Biochemist: The target is a bacterial NAD(P)H-dependent oxidoreductase: MSKVLVTYFSASGVTAGAAETLARAAGADLYEIRPAQAYTKEDLDWNNKQSRSSLEMTDETSRPEMADNDSHAGDYDVIFIGFPIWWGVAPRVVNTFIESNDLTGKKIVIFATSGGSGIDYAINDMKKRYPQLAIAGGRLLSRKDTDAEMRNWVEELGL

The starting design is a 64-residue minibinder: MTEEEADKITAEVYGVKEGTLQFRWLKNFLKRFAKKYGVEASLFLNRNPEVLKKFEDYVQKDFE

In silico complex, binder last:
């Protein structure tokens, strides 16, 4: 049996809710990619060019610090990585997580939550940034996804 | 109104340059917003404050 870890960053709880449902469906352990400093509403203001999220996303080298790195990702065969979609891609703290752990040799599946953005560009951006990783694709999730719907997706992935 | 004129106004309203990833992302959001709410692009581009606010709230949901 594959050992499965669901990892996620959540700014407001939306992605956390989706991650919890997925982890139940997959029989997976769950790990929050927690920034050292939580994002406030002001930090998330996309229309303010000086907000923390805006500054992080316009800087390709930004790697916000995590509160911990206790995922034990090395112990797992399959790693889900989930996030809200910011400007079409993953928030930079997700890049911190990926770069702070050796994920080579593992099957990686992306998931995301959004208000309207699709996931395809974010998946392709990840593949381009980390060509040594086995990123198998991914899917948009919603807080409205049921346990049964998530079990179906987990079965499609062969898990 | 031409697509070029609409693009210049969008870039001006939100302070993003044409040809950037941010600009493409905003255009995609504007297209989805217009389709979802039946809003003509001209209402957005006339800087209607109610339409701009509704659009900005719509985009903000990505960051949740």
């Amino acid at each position: 049996m594959s050992k499965v870890l669901v990892t996620y960053f959540s700014a407001s709880g939306v992605t956390a809710g989706a991650a919890e449902t997925l982890a139940r469906a997959a029989g997976a352990d769950l790990y929050e990619i927690r920034p050292a400093q939580a994002y406030t509403k002001e930090d998330l203001d996309w229309n303010n060019k000086q907000s923390r999220s805006s500054l992080e996303m316009t800087d390709e080298t930004s790697r916000p610090e995590m509160a911990d790195n206790d995922s034990h990702a090395g112990d797992y065969d399959v790693i889900f990585i989930g996030f809200p979609i910011w400007w079409g891609v993953a928030p930079r703290v997700v890049n911190t997580f990926i770069e702070s752990n050796d994920l080579t040799g593992k099957k990686i599946v992306i998931f995301a939550t959004s208000g309207g953005s699709g996931i395809d560009y974010a998946i392709n951006d990840m593949k381009k940034r980390y060509p040594q990783l086995a990123i198998a694709g991914g899917r948009l999730l919603s807080r409205k996804d049921t346990d049964a719907e998530m079990r179906n997706w987990v079965e499609e992935l062969g898990l | 109104m031409t697509e070029e004129e609409a693009d210049k106004i969008t870039a001006e309203v939100y302070g993003v340059k044409e040809g950037t990833l941010q600009f493409r992302w905003l255009k995609n959001f504007l297209k989805r917003f217009a389709k979802k709410y039946g809003v003509e692009a001209s209402l957005f581009l006339n800087r209607n404050p109610e339409v701009l606010k509704k659009f900005e709230d719509y985009v903000q949901k990505d960051f949740e």

Where do they meet?

Structural biologist: Mostly at target loops bearing W46, W86 and W87, and the stretch from S114 to S117. Binder helices 2 and 4 supply most contacts. All structures and effects on binding here are computed predictions, not measurements.

Biochemist: The start is our incumbent, the design to beat. How does the binder variant V16->Q/Q60->I affect binding?

Structural biologist: Very negatively, the prediction says. Loop residue V16 only grazes target K49, but Q60, in helix 4, hydrogen-bonds to the target backbone at L44 and W46. Isoleucine's side chain cannot do that, which may explain why no reliable pose emerges.

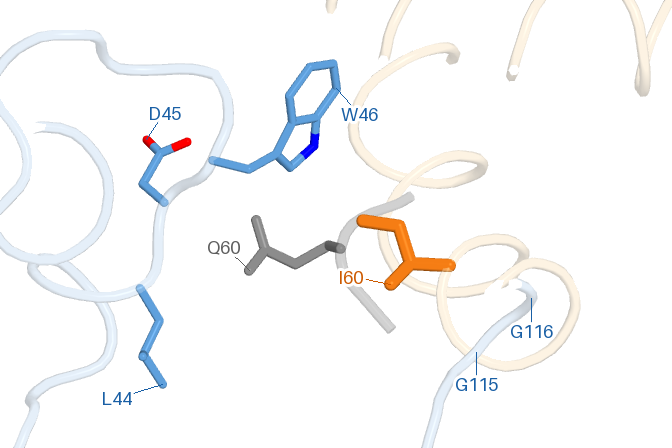
Q60->I overlaid on the earlier pose near target L44, D45 and W46, with the old side chain gray, the new orange and target residues blue. Dashes in these pictures mark polar contacts in a single prediction; some don't hold up in repeat predictions, and the text doesn't count them.

Biochemist: Does Q22->M bind more tightly than the incumbent?

Structural biologist: No, about as tightly, as modelled. In helix 2, methionine keeps glutamine's contact with target W87 and also reaches target M57 and T58, without evident benefit. The start stays.

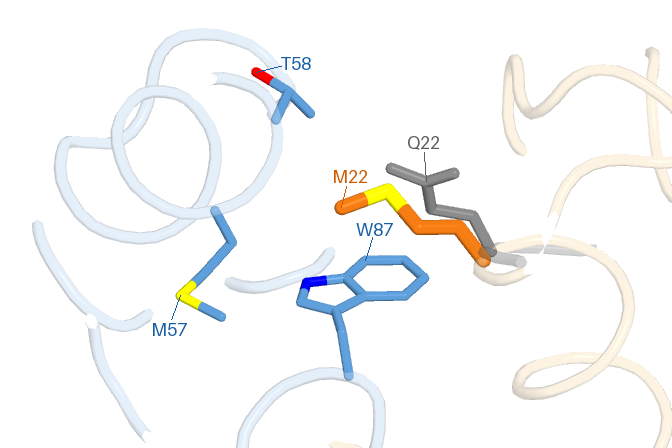
Q22->M beside target M57, T58 and W87.

Biochemist: Would G15->E/V59->M outcompete the incumbent?

Structural biologist: Yes, it is predicted to, and both swaps carry forward. Loop position 15 still brushes target K49, and position 59 in helix 4 still rests on target W46. Contacts elsewhere come and go, leaving the cause unclear.

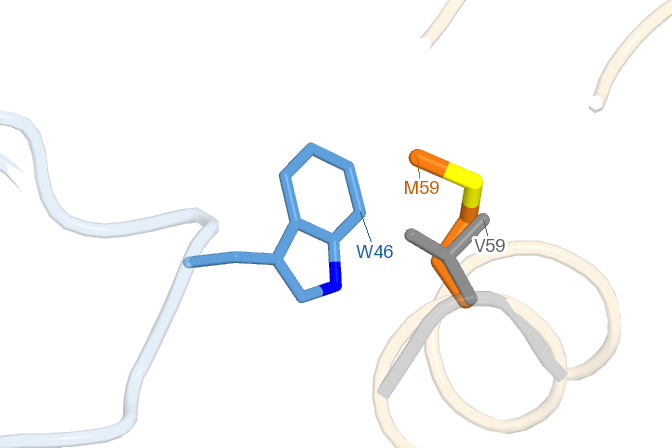
V59->M beside target W46.

Biochemist: Does F63->Y/E64->I hurt or help?

Structural biologist: It hurts predicted binding badly, leaving no dependable pose. F63, in helix 4, nestles among target W46, W86 and W87, where an added hydroxyl may fit poorly. Terminal E64 only skims the target, but either swap could be responsible.

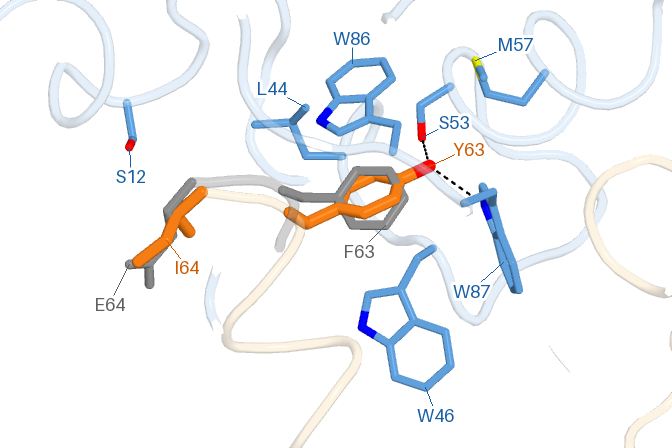
F63->Y/E64->I with target S12, W46, W86 and W87.

Biochemist: Is Q60->Y/E64->F an improvement or a liability?

Structural biologist: A severe computed liability; the binder cannot be placed with confidence. A bulky ring replaces the amide that bonds to target L44's backbone, and the binder's tail again loses an acidic side chain. Both are plausible causes.

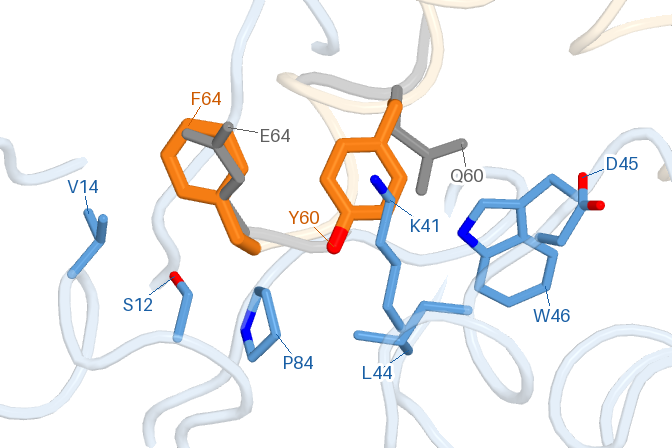
Q60->Y/E64->F with target S12, V14, L44 and W46.

Biochemist: What is the impact of W25->V/D62->E?

Structural biologist: Strongly negative, by prediction. In helix 2, W25 spans target W46 and W87, whereas valine reaches only W87. In helix 4, D62 bonds to the target backbone from G115 to S117; the longer glutamate loses the S117 backbone bond but keeps the one to its hydroxyl. I cannot separate the two effects.

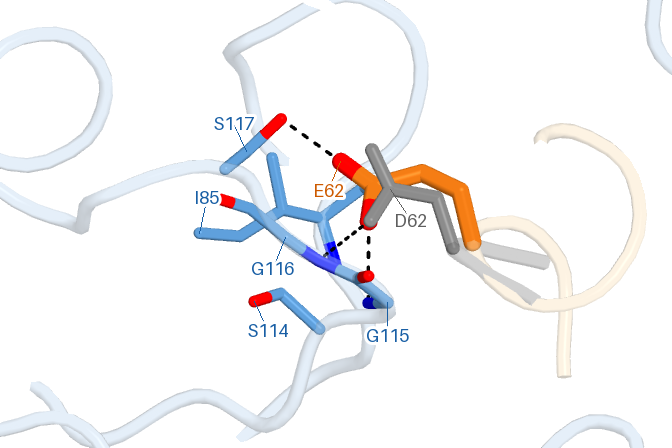
D62->E beside target S114, G115, G116 and S117.

Biochemist: Does K61->Y/D62->H hold the target more tightly?

Structural biologist: No, far less tightly, as modelled. Tyrosine in helix 4 leans on target G115, which lysine hardly reaches, but histidine gives up aspartate's side-chain hydrogen bonds. A small carboxylate probably suits the backbone amides of this glycine-rich loop better. Several binder contacts with target W46 also disappear.

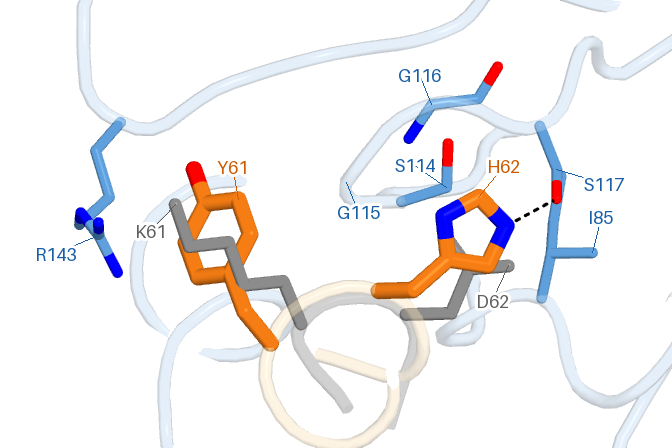
K61->Y/D62->H beside target G115, G116 and S117.

Biochemist: Would Q22->N/R24->V win a competition with the incumbent?

Structural biologist: No, it is expected to lose heavily. These helix 2 positions still touch target W87 and Y121, respectively, despite their shorter side chains, so the contacts don't explain the drop.

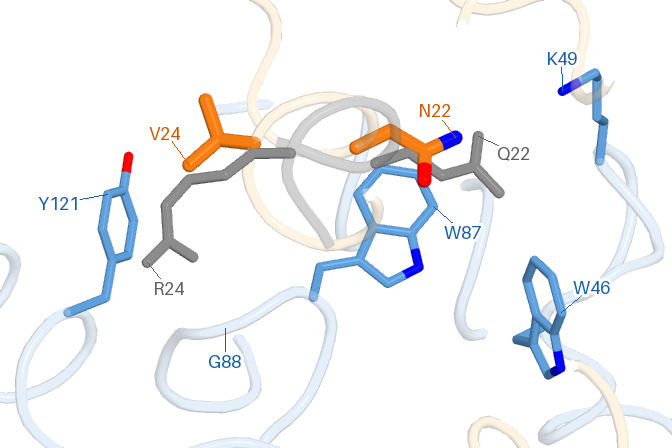
Q22->N/R24->V with target W87, G88 and Y121.

Biochemist: Tell me whether M59->V hurts or helps.

Structural biologist: It helps predicted binding and is kept. Both residues lie against target W46, but compact valine may let the binder settle better: its Q22 now bonds to target M57's backbone. The new incumbent differs from the start only by G15->E, so that swap accounts for the earlier gain.

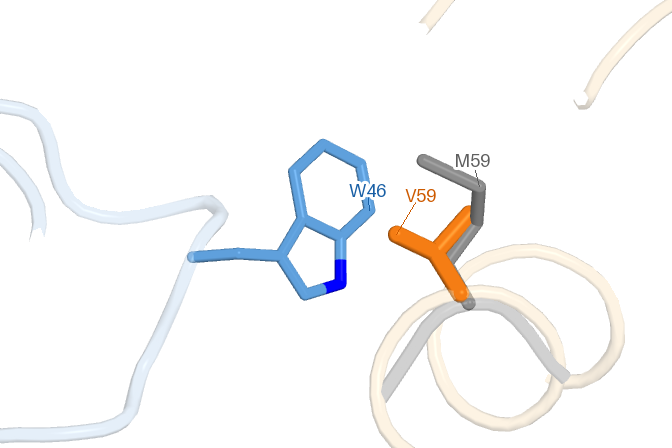
M59->V beside target W46.

Biochemist: Does E15->W improve binding, or is it a liability?

Structural biologist: Neither; it is computed to be roughly neutral, and E15 stays. Both side chains merely graze target K49. Perhaps replacing the flexible glycine matters more here than supplying a charge.

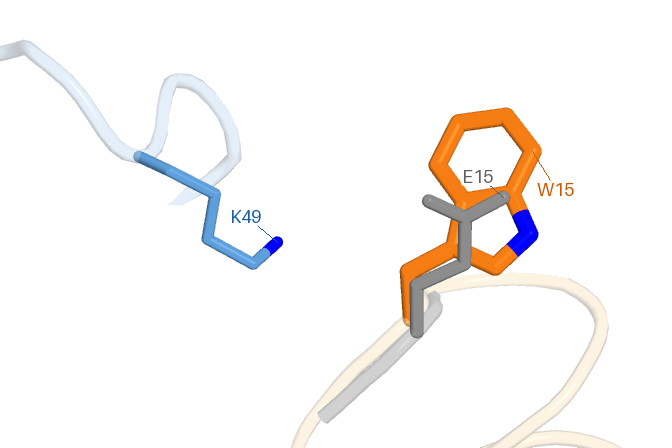
E15->W near target K49.

Biochemist: How would you describe the effect of Q22->G/E64->S?

Structural biologist: Negative, in the prediction. Glycine loses the bond to target M57 and the contact with T58, and scarcely reaches W87; it may also loosen helix 2. Position 64 remains peripheral, though serine could share the blame.

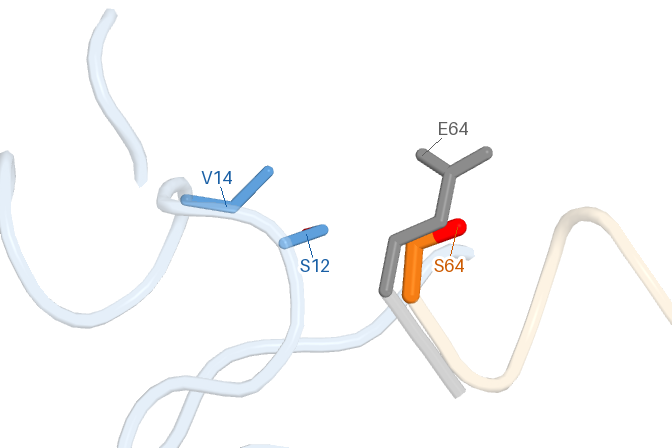
E64->S near target S12 and V14.

Biochemist: Is E56->Q a tighter binder than the incumbent?

Structural biologist: No, its predicted binding is about equal, so E56 remains. In helix 4, glutamine preserves the packing and backbone bond with target W46 and the bond to N47. Its extra bond to target D45 brings no clear advantage.

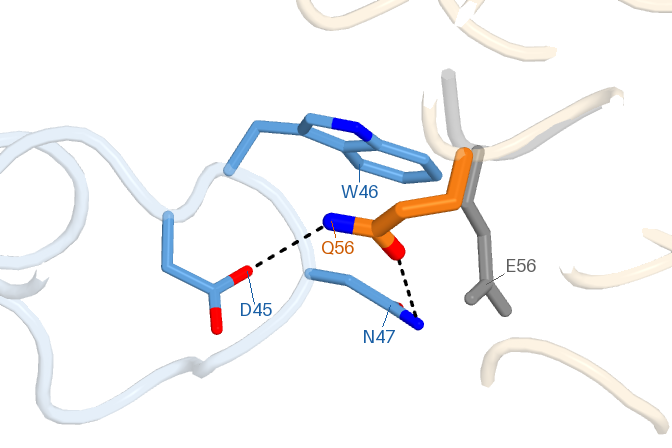
E56->Q beside target D45, W46 and N47.

Biochemist: Would Y14->F/E40->S outcompete the incumbent?

Structural biologist: No, it is predicted to fall far behind. In helix 1, phenylalanine retains the contact with target W46 and the backbone bond to K49, but loses N47. Binder loop position 40 has no steady target contact either way, so I suspect the missing hydroxyl, although an effect of serine on the fold remains possible.

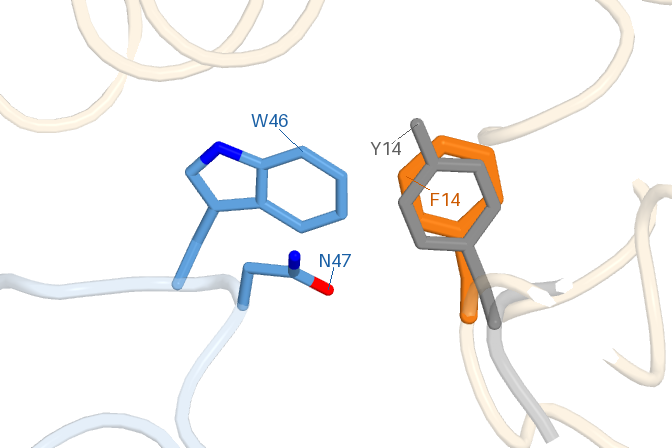
Y14->F beside target W46 and N47.

Biochemist: Does V16->F/W25->E hurt or help?

Structural biologist: It helps, as modelled, and becomes the incumbent. Where valine makes no lasting contact, F16 reaches target W46, K49 and W87. E25 keeps target W87 and G88 but gives up tryptophan's contacts with S117 and Y121. The new aromatic packing may outweigh that loss, though neither swap appears alone.

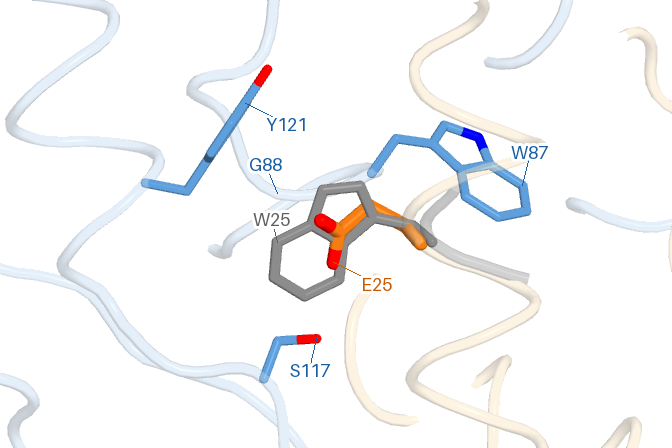
W25->E with target W87, G88, S117 and Y121.

Biochemist: Is F63->R an improvement or a liability?

Structural biologist: A large predicted liability. Arginine still touches target W46, W86 and W87, but binder Y14, F16 and L26 all lose W46. A charged, flexible chain apparently unsettles the cluster that phenylalanine supports.

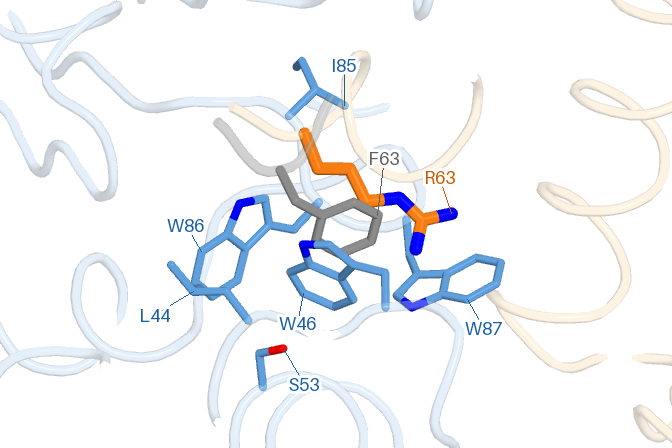
F63->R among target W46, W86 and W87.

Biochemist: What impact does R24->W/Q60->F have?

Structural biologist: A sharply negative one in the prediction, with no trustworthy pose. R24 normally lies against target Y121, and phenylalanine cannot reproduce Q60's bond to target L44. That fits the other Q60 swaps, though each has a companion.

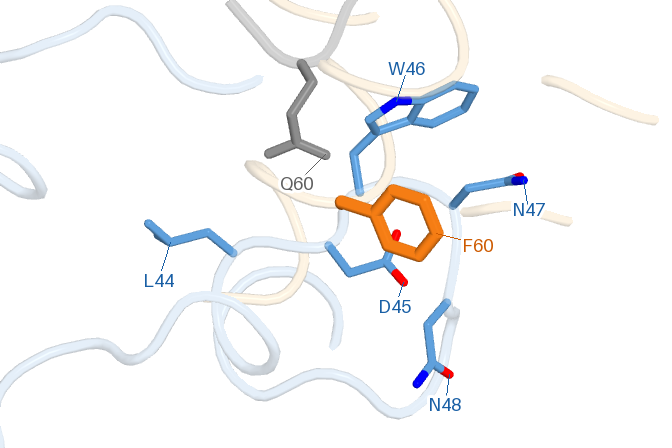
Q60->F overlaid on the earlier pose near target L44, D45 and W46.

Biochemist: Which design comes out best overall?

Structural biologist: The one carrying G15->E/V16->F/W25->E, with a confidently modelled interface and far better predicted binding than the start: MTEEEADKITAEVYEFKEGTLQFRELKNFLKRFAKKYGVEASLFLNRNPEVLKKFEDYVQKDFE

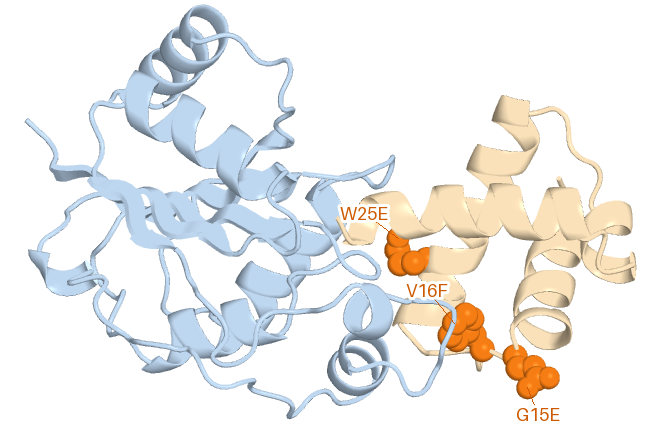
The whole final complex, with the target pale blue, the binder pale orange and side chains that differ from the start as orange spheres.

Biochemist: So what does this target want from a binder?

Structural biologist: The predictions favor aromatic and hydrophobic packing around target W46 and W87, supplied by binder Y14, F16, L26, V59 and F63. The cleanest comparisons favor phenylalanine over arginine at 63, valine over methionine at 59, and glutamate or tryptophan over glycine at 15.

They also appear to favor polar groups that meet the target's loop backbones: binder Q60 at target L44, and binder D62 at target G115 and G116. The binder tolerates methionine at 22 and glutamine at 56, and can do without tryptophan at 25 when E25 accompanies F16.

On the less certain evidence of paired swaps, avoid hydrophobic or aromatic residues at 60, larger residues at 62, removing Y14's hydroxyl, shortening Q22, and replacing R24 or E64.